The starting design is an antibody Fv modelled against a plasmid stabilization protein from Gammaproteobacteria.

Target: MSKVEVTQVAVQSLTMLSRYMAEFISPADALKVVSQLLNLSQQRLSDNPLQFPLCHELERLGVMDYRQITVDKYKILYRYDPSLDTAFITAFMRQKQSAQQLLIDYTLLSR

Starting design: VH: EVQLVESGGNLVQPGGSLRLSCEVSGFKLPNNVMSWVRQAPGQGLEWLSIIFPPGTTFYAESVKDRFTISRPDSKNTLYLQMNSLRAEDTGTYFCARGDGDIEFGMDVWGQGTTVTVSS VL: DIQMTQSPSSLSASVGDRVTITCQASQDSRNSLNWYQQKPGKAPKLLIYGADKLQTGVSSKFSGSGSGTHFTLTISSLQPEDIATYYCQQYMGLTYSFGGGTKVEIK

The two are predicted to dock like this:
Amino acid sequence: MSKVEVTQVAVQSLTMLSRYMAEFISPADALKVVSQLLNLSQQRLSDNPLQFPLCHELERLGVMDYRQITVDKYKILYRYDPSLDTAFITAFMRQKQSAQQLLIDYTLLSR
Amino acid sequence: EVQLVESGGNLVQPGGSLRLSCEVSGFKLPNNVMSWVRQAPGQGLEWLSIIFPPGTTFYAESVKDRFTISRPDSKNTLYLQMNSLRAEDTGTYFCARGDGDIEFGMDVWGQGTTVTVSS
Amino acid sequence: DIQMTQSPSSLSASVGDRVTITCQASQDSRNSLNWYQQKPGKAPKLLIYGADKLQTGVSSKFSGSGSGTHFTLTISSLQPEDIATYYCQQYMGLTYSFGGGTKVEIK
Repeated sequence: MSKVEVTQVAVQSLTMLSRYMAEFISPADALKVVSQLLNLSQQRLSDNPLQFPLCHELERLGVMDYRQITVDKYKILYRYDPSLDTAFITAFMRQKQSAQQLLIDYTLLSR
Repeated sequence: EVQLVESGGNLVQPGGSLRLSCEVSGFKLPNNVMSWVRQAPGQGLEWLSIIFPPGTTFYAESVKDRFTISRPDSKNTLYLQMNSLRAEDTGTYFCARGDGDIEFGMDVWGQGTTVTVSS
Repeated sequence: DIQMTQSPSSLSASVGDRVTITCQASQDSRNSLNWYQQKPGKAPKLLIYGADKLQTGVSSKFSGSGSGTHFTLTISSLQPEDIATYYCQQYMGLTYSFGGGTKVEIK
């Protein structure tokens, strides 16, 4: 089974997603979604990190490093390193949220 | 019976480090949401950190980058590594369990362990 | 950050009195509020979750109400074993915060 790691950018994006969801669904349901996204990504990526397609938005820009899990109204951005047999979860976001913009925002914030 | 027992509280100097332990019995630690909460002498409760299965962590801004919550898979023990300690970190530290069926309310608490940061 | 303002900070009441404690959130918190009881020298105990839901094993003399920015905890008939400090705690998002506490005493 492959290793799965949640990056600091993913933690930051999940925190913001949780705050967003709490305004539109109950805060309790937002926490349940957080738990479900974490469990799903861990289970599916540890089982087969290559089962999901490349991130369509980033692929169009020539960036082939990222794959995407689509779950209901959400998407999970990750990349897989075969040399480490490890999936690195990079971001959690709403399905319609731009992956490019999110990576830009968190790169600027992490500086 | 479900129990949480904290240990490792001590007197330390400012800038020092300390590792707190929370021994768990009556349930498996990796299947629960766990938090650390502290209480300064004569003061209210302050949430510090939470860990979700399978191991994702979140922190209060007051302790971010200084404190690390962890739970090694092979142990029924939750840890809080505290670095760069300050006088305002003085207090009683509790570990607590959150259950998704009760909206992650902290339904089980340890008795607490006391940390004093003083020169 | 959602700041929780709890009032009163302390109160004294007679045995058998109905006691009400309030929490005010700085922002709309929906129903994301828990209530805890802490007796001197002890760990907190969960009483109410989701603003108005009674935790298993907790006496029905405790009840919670409210949503949005205003929440109340009610003790229907105060008894000596209810001497404690009571805390509200919001959980909107992944950053929790507690109210400052209400110390309840018997006259």

The Fv sits on a largely helical surface. VH Phe52, Pro54, Thr56 and Phe58 cover the target's Val11, Val34, Leu38 and Gln42, while VH Glu103 and Phe104 meet its Ala28, Leu31 and Lys32. VL Arg30, Ser32, Tyr91 and Met92 gather around target Pro27, and VL Leu94 lies between helices.

Numbering is sequential along each chain, and residues without a VH or VL label belong to the target. All structures and outcomes here are computed predictions, not measurements. Each round modifies the incumbent, the best design so far.

## Round 1: VH P53K and F58L

VH Pro53 grazes Leu38 and Asn39, and VH Phe58 rests on Val11. Against the target, P53K with F58L makes for a worse predicted binder. No reliable pose emerges. Losing proline's rigidity or the aromatic ring's reach could each be responsible.

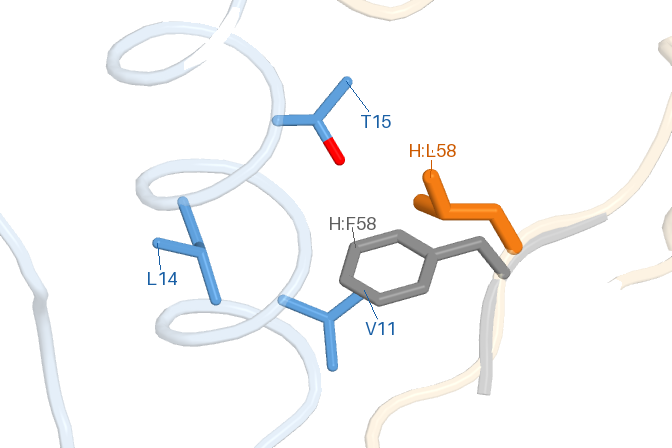
VH F58L near target Val11, Leu14 and Thr15, overlaid on the earlier pose, with the old side chain gray, the new one orange and target residues blue. Here and below, any dashes link polar atoms that lie close in one sampled model; the discussion ignores those that don't recur across predictions.

## Round 2: VL S32N

VL Ser32 lies against Pro27. Predicted binding after S32N is worse than the incumbent's. The variant cannot be placed confidently, perhaps because asparagine is too large for the space beside the proline ring.

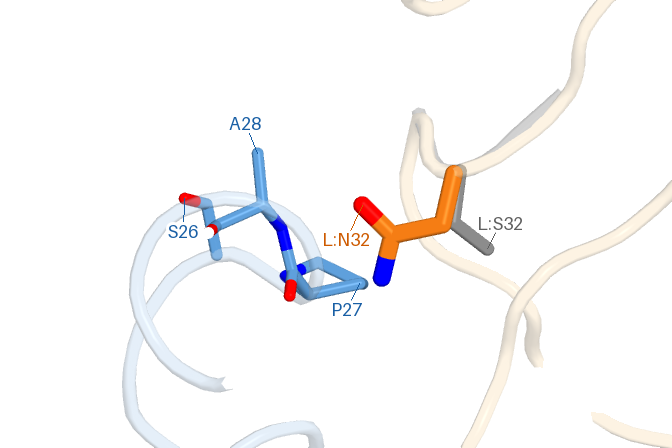
VL S32N by target Ser26, Pro27 and Ala28, overlaid on the earlier pose.

## Round 3: VH T56I and VL R30Y

VH Thr56 touches Leu38, while VL Arg30 leans on Pro27 and hydrogen-bonds to the backbone of Glu23 and Ile25. Together, T56I and R30Y are predicted to be detrimental to binding. The pose is uncertain. Tyrosine is unlikely to reproduce arginine's backbone bonds, but isoleucine may also contribute.

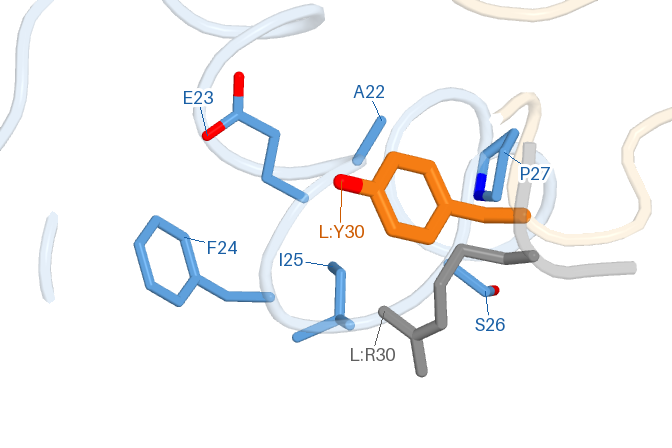
VL R30Y beside the target stretch from Ala22 to Pro27.

## Round 4: VL L94N and T95K

VL Leu94 contacts Thr15, Ser18, Leu31 and Val34, and VL Thr95 brushes Arg19. L94N with T95K makes for a weaker binder in the prediction. No dependable pose results. An amide among hydrophobic side chains and a positive charge near Arg19 are both plausible liabilities.

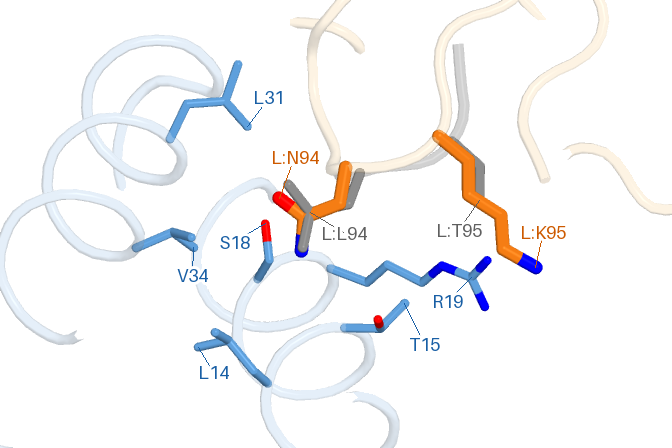
VL L94N and T95K near target Thr15, Ser18, Arg19, Leu31 and Val34, overlaid on the earlier pose.

## Round 5: VL N31D and G93Y

VL Asn31 skims Ser26 and Pro27, and VL Gly93 lightly meets Ser18, Arg19 and Leu31. Modelled binding after N31D and G93Y is probably worse than the incumbent's. The placement is unresolved. A ring may not fit where glycine approaches the helix, though the added charge is another candidate.

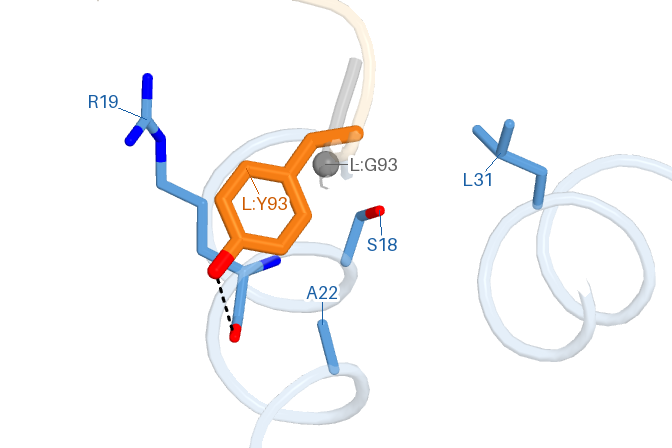
VL G93Y near target Ser18, Arg19, Ala22 and Leu31.

## Round 6: VH E103Y and VL Y91V

VH Glu103 meets Ala28, and VL Tyr91 covers Ala28 and Leu31. Applied together, E103Y and Y91V are predicted to harm binding. There is no trustworthy pose. Valine may leave Leu31 less covered, or the new tyrosine may crowd Ala28.

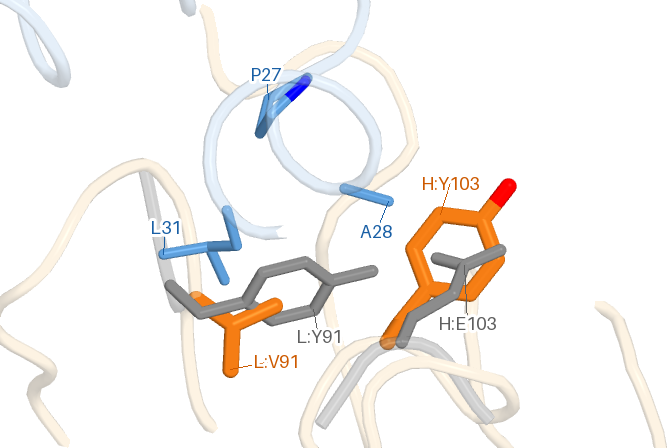
VH E103Y and VL Y91V around target Pro27, Ala28 and Leu31, overlaid on the earlier pose.

## Round 7: VL L94I

VL Leu94 sits among Thr15, Ser18, Leu31 and Val34. Against the target, L94I makes for a better predicted binder, which becomes the incumbent. VL Ile94 keeps Ser18 and Val34, trading Thr15 and Leu31 for Leu14. Both side chains are hydrophobic and equal in size, so the gain likely comes from shape: isoleucine branches nearer the backbone and may fit between the helices more snugly.

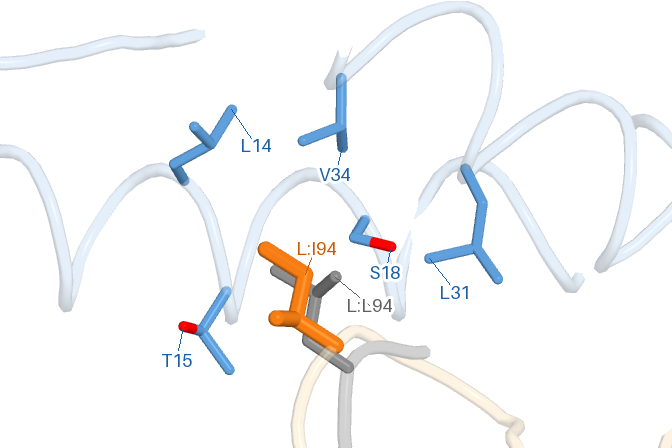
VL L94I among target Leu14, Thr15, Ser18, Leu31 and Val34.

## Round 8: VH G100R and VL I94F

VH Gly100 just reaches Lys32, and VL Ile94 contacts Leu14, Ser18 and Val34. Predicted binding after G100R and I94F is far worse than the incumbent's. No pose is convincing. Arginine could repel Lys32, and phenylalanine could overfill the space between the helices.

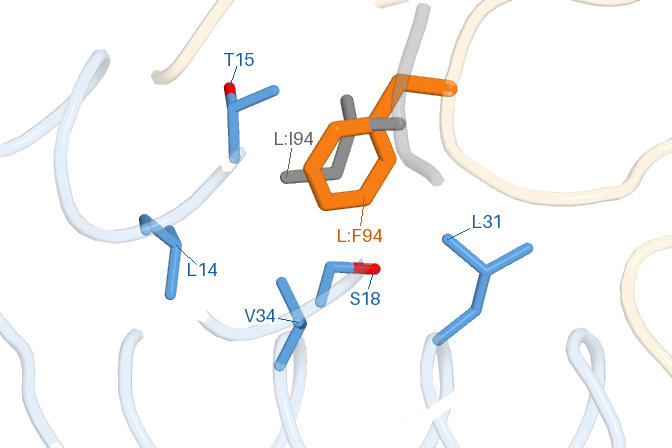
VL I94F among target Leu14, Thr15, Ser18, Leu31 and Val34.

## Round 9: VH P54G

VH Pro54 rests on Leu38 and Gln42. Applied to this binder, P54G is predicted to be detrimental. VH Gly54 only brushes Asn39 and Gln42, so in this setting the lost contact with Leu38 may be the cost.

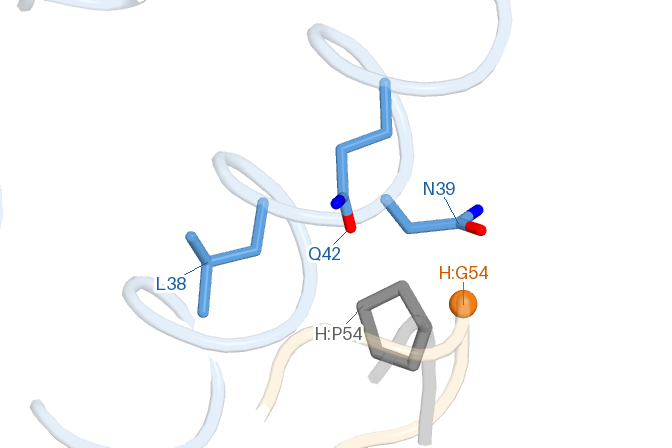
VH P54G by target Leu38, Asn39 and Gln42.

## Round 10: VH F58L and G100E

VH Phe58 now covers Val11 and Leu14, while VH Gly100 grazes Lys32. F58L with G100E makes for a poorer predicted binder. VH Glu100 settles against Lys32 and VL Ile94 gains Leu31, but VH Leu58 reaches only Val11. VH Phe52 also loses Val34 and Ser35, and VL Met92 loses Glu23. The thinner hydrophobic packing plausibly outweighs any benefit from pairing opposite charges.

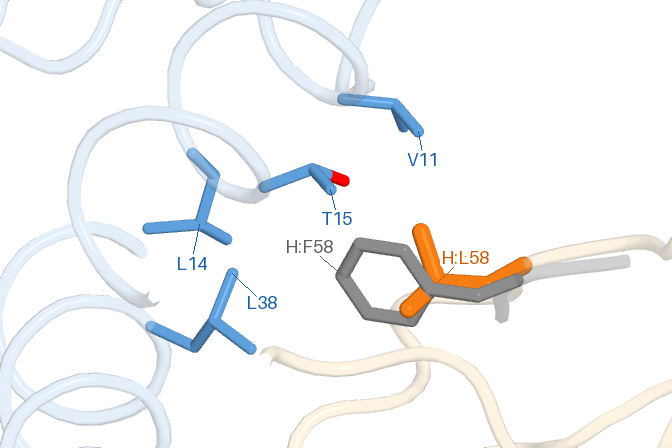
VH F58L near target Val11, Leu14, Thr15 and Leu38.

## Round 11: VH T56I

VH Thr56 contacts Val6 and Leu38 in the incumbent. Computed binding after T56I is much worse than the incumbent's. The pose becomes unreliable. Despite its hydrophobic partners, this position may need threonine's smaller size or its hydroxyl. This substitution alone could therefore account for round 3.

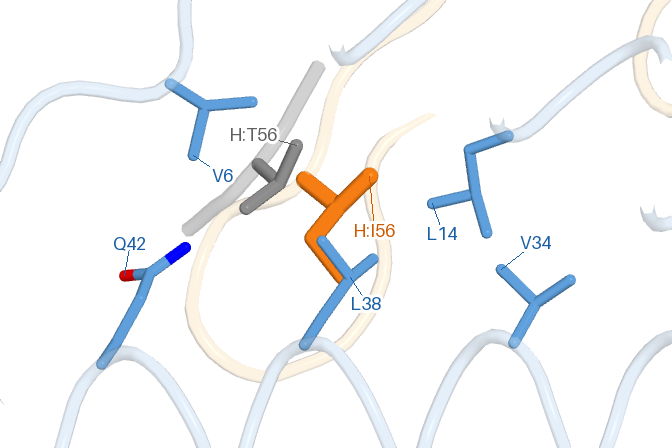
VH T56I near target Val6, Leu38 and Gln42, overlaid on the earlier pose.

## Round 12: VH F58L and VL I94M

VH Phe58 and VL Ile94 share Leu14, the former also touching Val11 and the latter Ser18 and Val34. Together, F58L and I94M are predicted to be highly detrimental. No firm placement emerges. Both stay hydrophobic, suggesting that this patch also demands particular shapes, though the two effects cannot be separated.

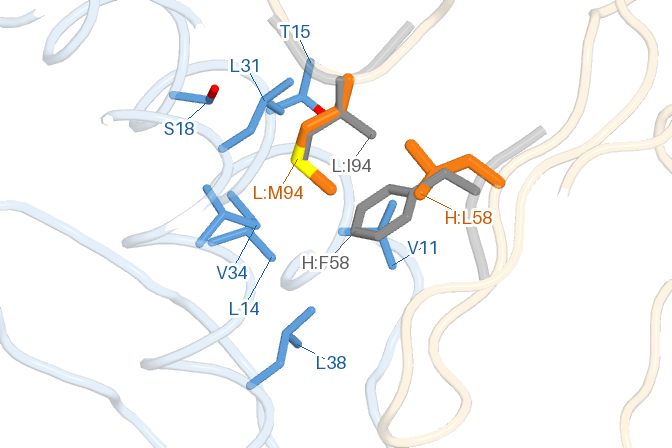
VH F58L and VL I94M around target Val11, Leu14, Ser18 and Val34.

## Round 13: VH F58M

VH Phe58 lies over Val11 and Leu14. Against the target, F58M makes for a far worse predicted binder. The model finds no secure pose. Together with the leucine variants, this isolated change suggests that a broad, rigid ring covers the patch better than an aliphatic chain.

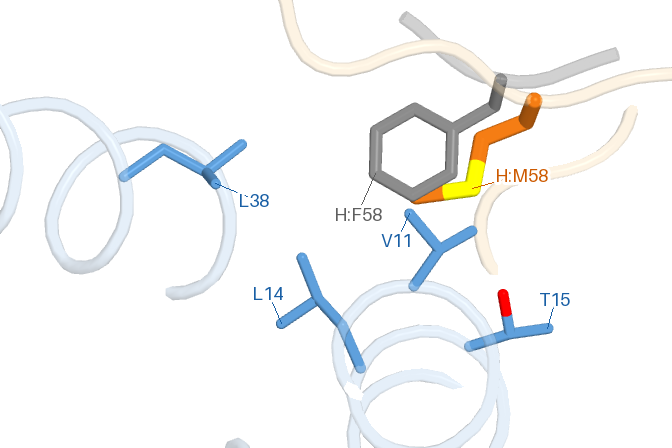
VH F58M near target Val11, Leu14, Thr15 and Leu38.

## Round 14: VH E103I

VH Glu103 touches Ala28. Expected binding after E103I falls far below the incumbent's. The pose is undetermined, and the Ala28 contact alone does not explain so large a loss. A negative charge near Lys32 may matter, which would also fit round 6.

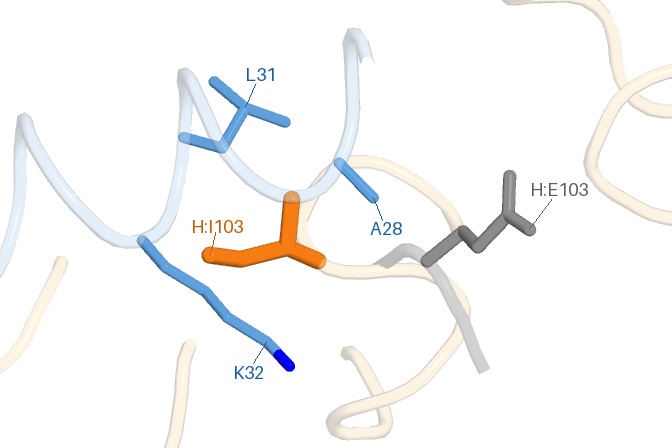
VH E103I near target Ala28, Leu31 and Lys32, overlaid on the earlier pose.

## Round 15: VH F52M and T56W

VH Phe52 spans Val34, Ser35 and Leu38, and VH Thr56 meets Val6 and Leu38. F52M with T56W is predicted to be very damaging to binding. No credible pose remains. Methionine gives up a flat packing face, while tryptophan adds bulk where isoleucine already fares badly; either might suffice.

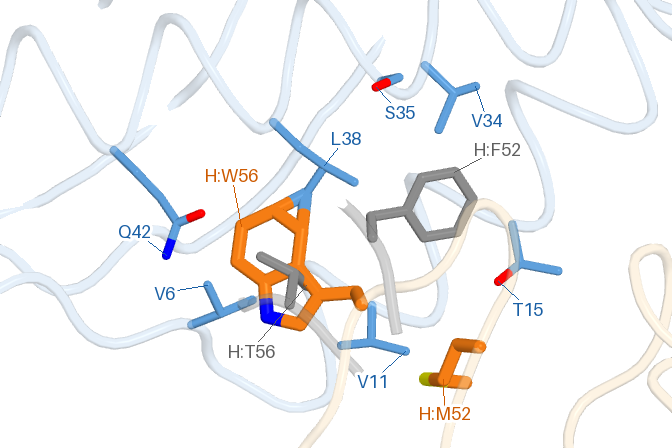
VH F52M and T56W around target Val6, Val34, Ser35, Leu38 and Gln42.

## Round 16: VH F52Y and G100E

VH Phe52 covers Val34, Ser35 and Leu38, and VH Gly100 scarcely meets Lys32. F52Y with G100E makes for a better predicted binder, and both join VL L94I in the incumbent. VH Tyr52 retains Ser35 and Leu38, and VH Glu100 lies against Lys32. The ring is preserved and the acid complements the lysine, which may explain the gain. Neither is tested alone, and round 10 shows that G100E does not guarantee improvement.

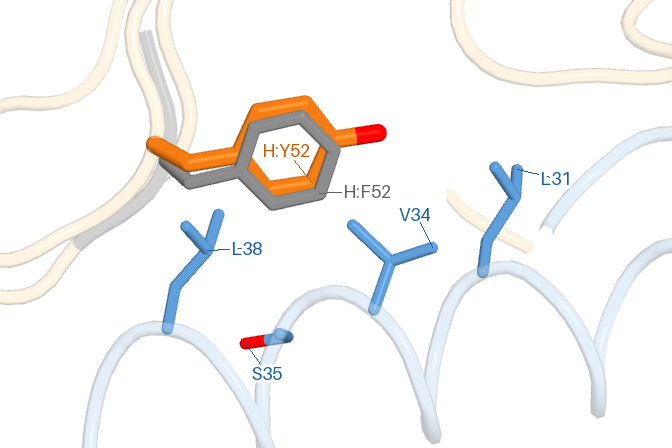
VH F52Y near target Leu31, Val34, Ser35 and Leu38.

## Round 17: VL S32L

VL Ser32 sits against Pro27. Predicted binding after S32L is far worse than the incumbent's. The variant has no well-defined pose. Since polar asparagine and nonpolar leucine both fare worse, limited room is the simplest inference.

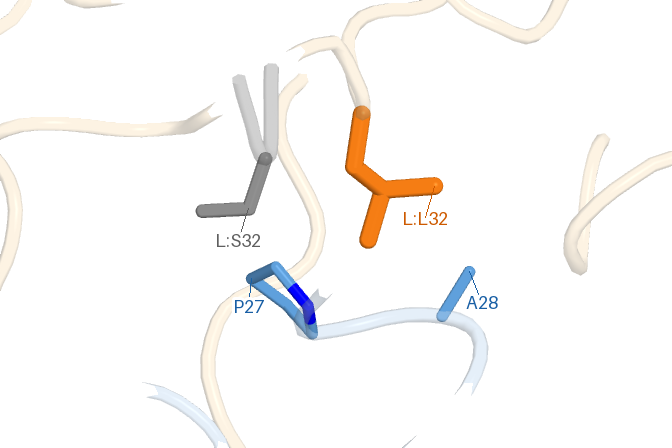
VL S32L beside target Pro27 and Ala28.

## Round 18: VH P54G

VH Pro54 now rests on Gln42 alone. Applied to this binder, P54G is predicted to be beneficial, and it is carried forward. VH Gly54 again just brushes Asn39 and Gln42. Elsewhere, VL Ile2 and Met92 gain contact with Arg19, the VL Gly93 backbone hydrogen-bonds to Ser18, and VL Ile94 loses a contact with Thr15. Unlike in round 9, proline has no Leu38 contact to surrender, and a more flexible loop may let the whole Fv settle differently.

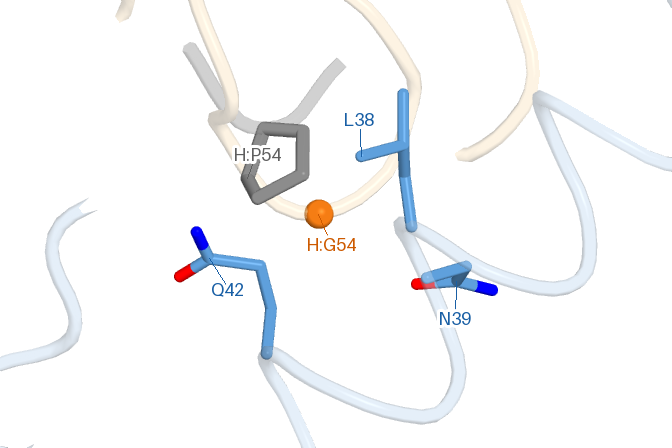
VH P54G beside target Leu38, Asn39 and Gln42.

## What the target wants

The best design overall carries VH F52Y, P54G and G100E with VL L94I. Its modelled interface is confident, and its predicted binding is far better than the starting design's.

Final design: VH: EVQLVESGGNLVQPGGSLRLSCEVSGFKLPNNVMSWVRQAPGQGLEWLSIIYPGGTTFYAESVKDRFTISRPDSKNTLYLQMNSLRAEDTGTYFCARGDEDIEFGMDVWGQGTTVTVSS VL: DIQMTQSPSSLSASVGDRVTITCQASQDSRNSLNWYQQKPGKAPKLLIYGADKLQTGVSSKFSGSGSGTHFTLTISSLQPEDIATYYCQQYMGITYSFGGGTKVEIK

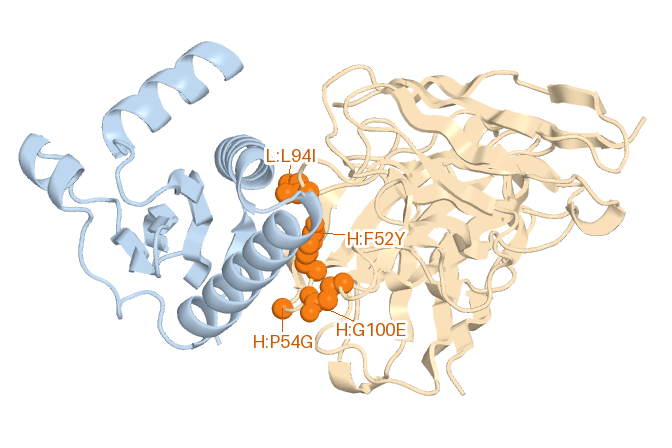
The final complex, with the target pale blue, the binder pale orange and the changed side chains as orange spheres.

The predictions favor closely fitted hydrophobic cover of Val11, Leu14, Leu31, Val34 and Leu38. That means aromatic rings at VH 52 and 58 and isoleucine at VL 94, with VL Tyr91 and VH Phe104 retained over Leu31, though the latter is untested. Threonine suits VH 56, where it touches Val6 and Leu38 and, in the final model, hydrogen-bonds to Gln42.

Around Pro27, they favor a small serine at VL 32 and are consistent with keeping VL Arg30, now bonded to the backbone of Ala22 and Glu23, and VL Gly93 against Ser18. Near Ala28 and Lys32, they favor glutamate at VH 103 and, alongside VH Tyr52, at VH 100. Glycine at VH 54 helps only once the VH 52 and 100 substitutions are present.

The predictions argue against extra bulk at VL 32 or VH 56, an aliphatic chain at VH 58, a hydrophobic replacement at VH 103 and, less certainly, positive charge facing Lys32 or Arg19.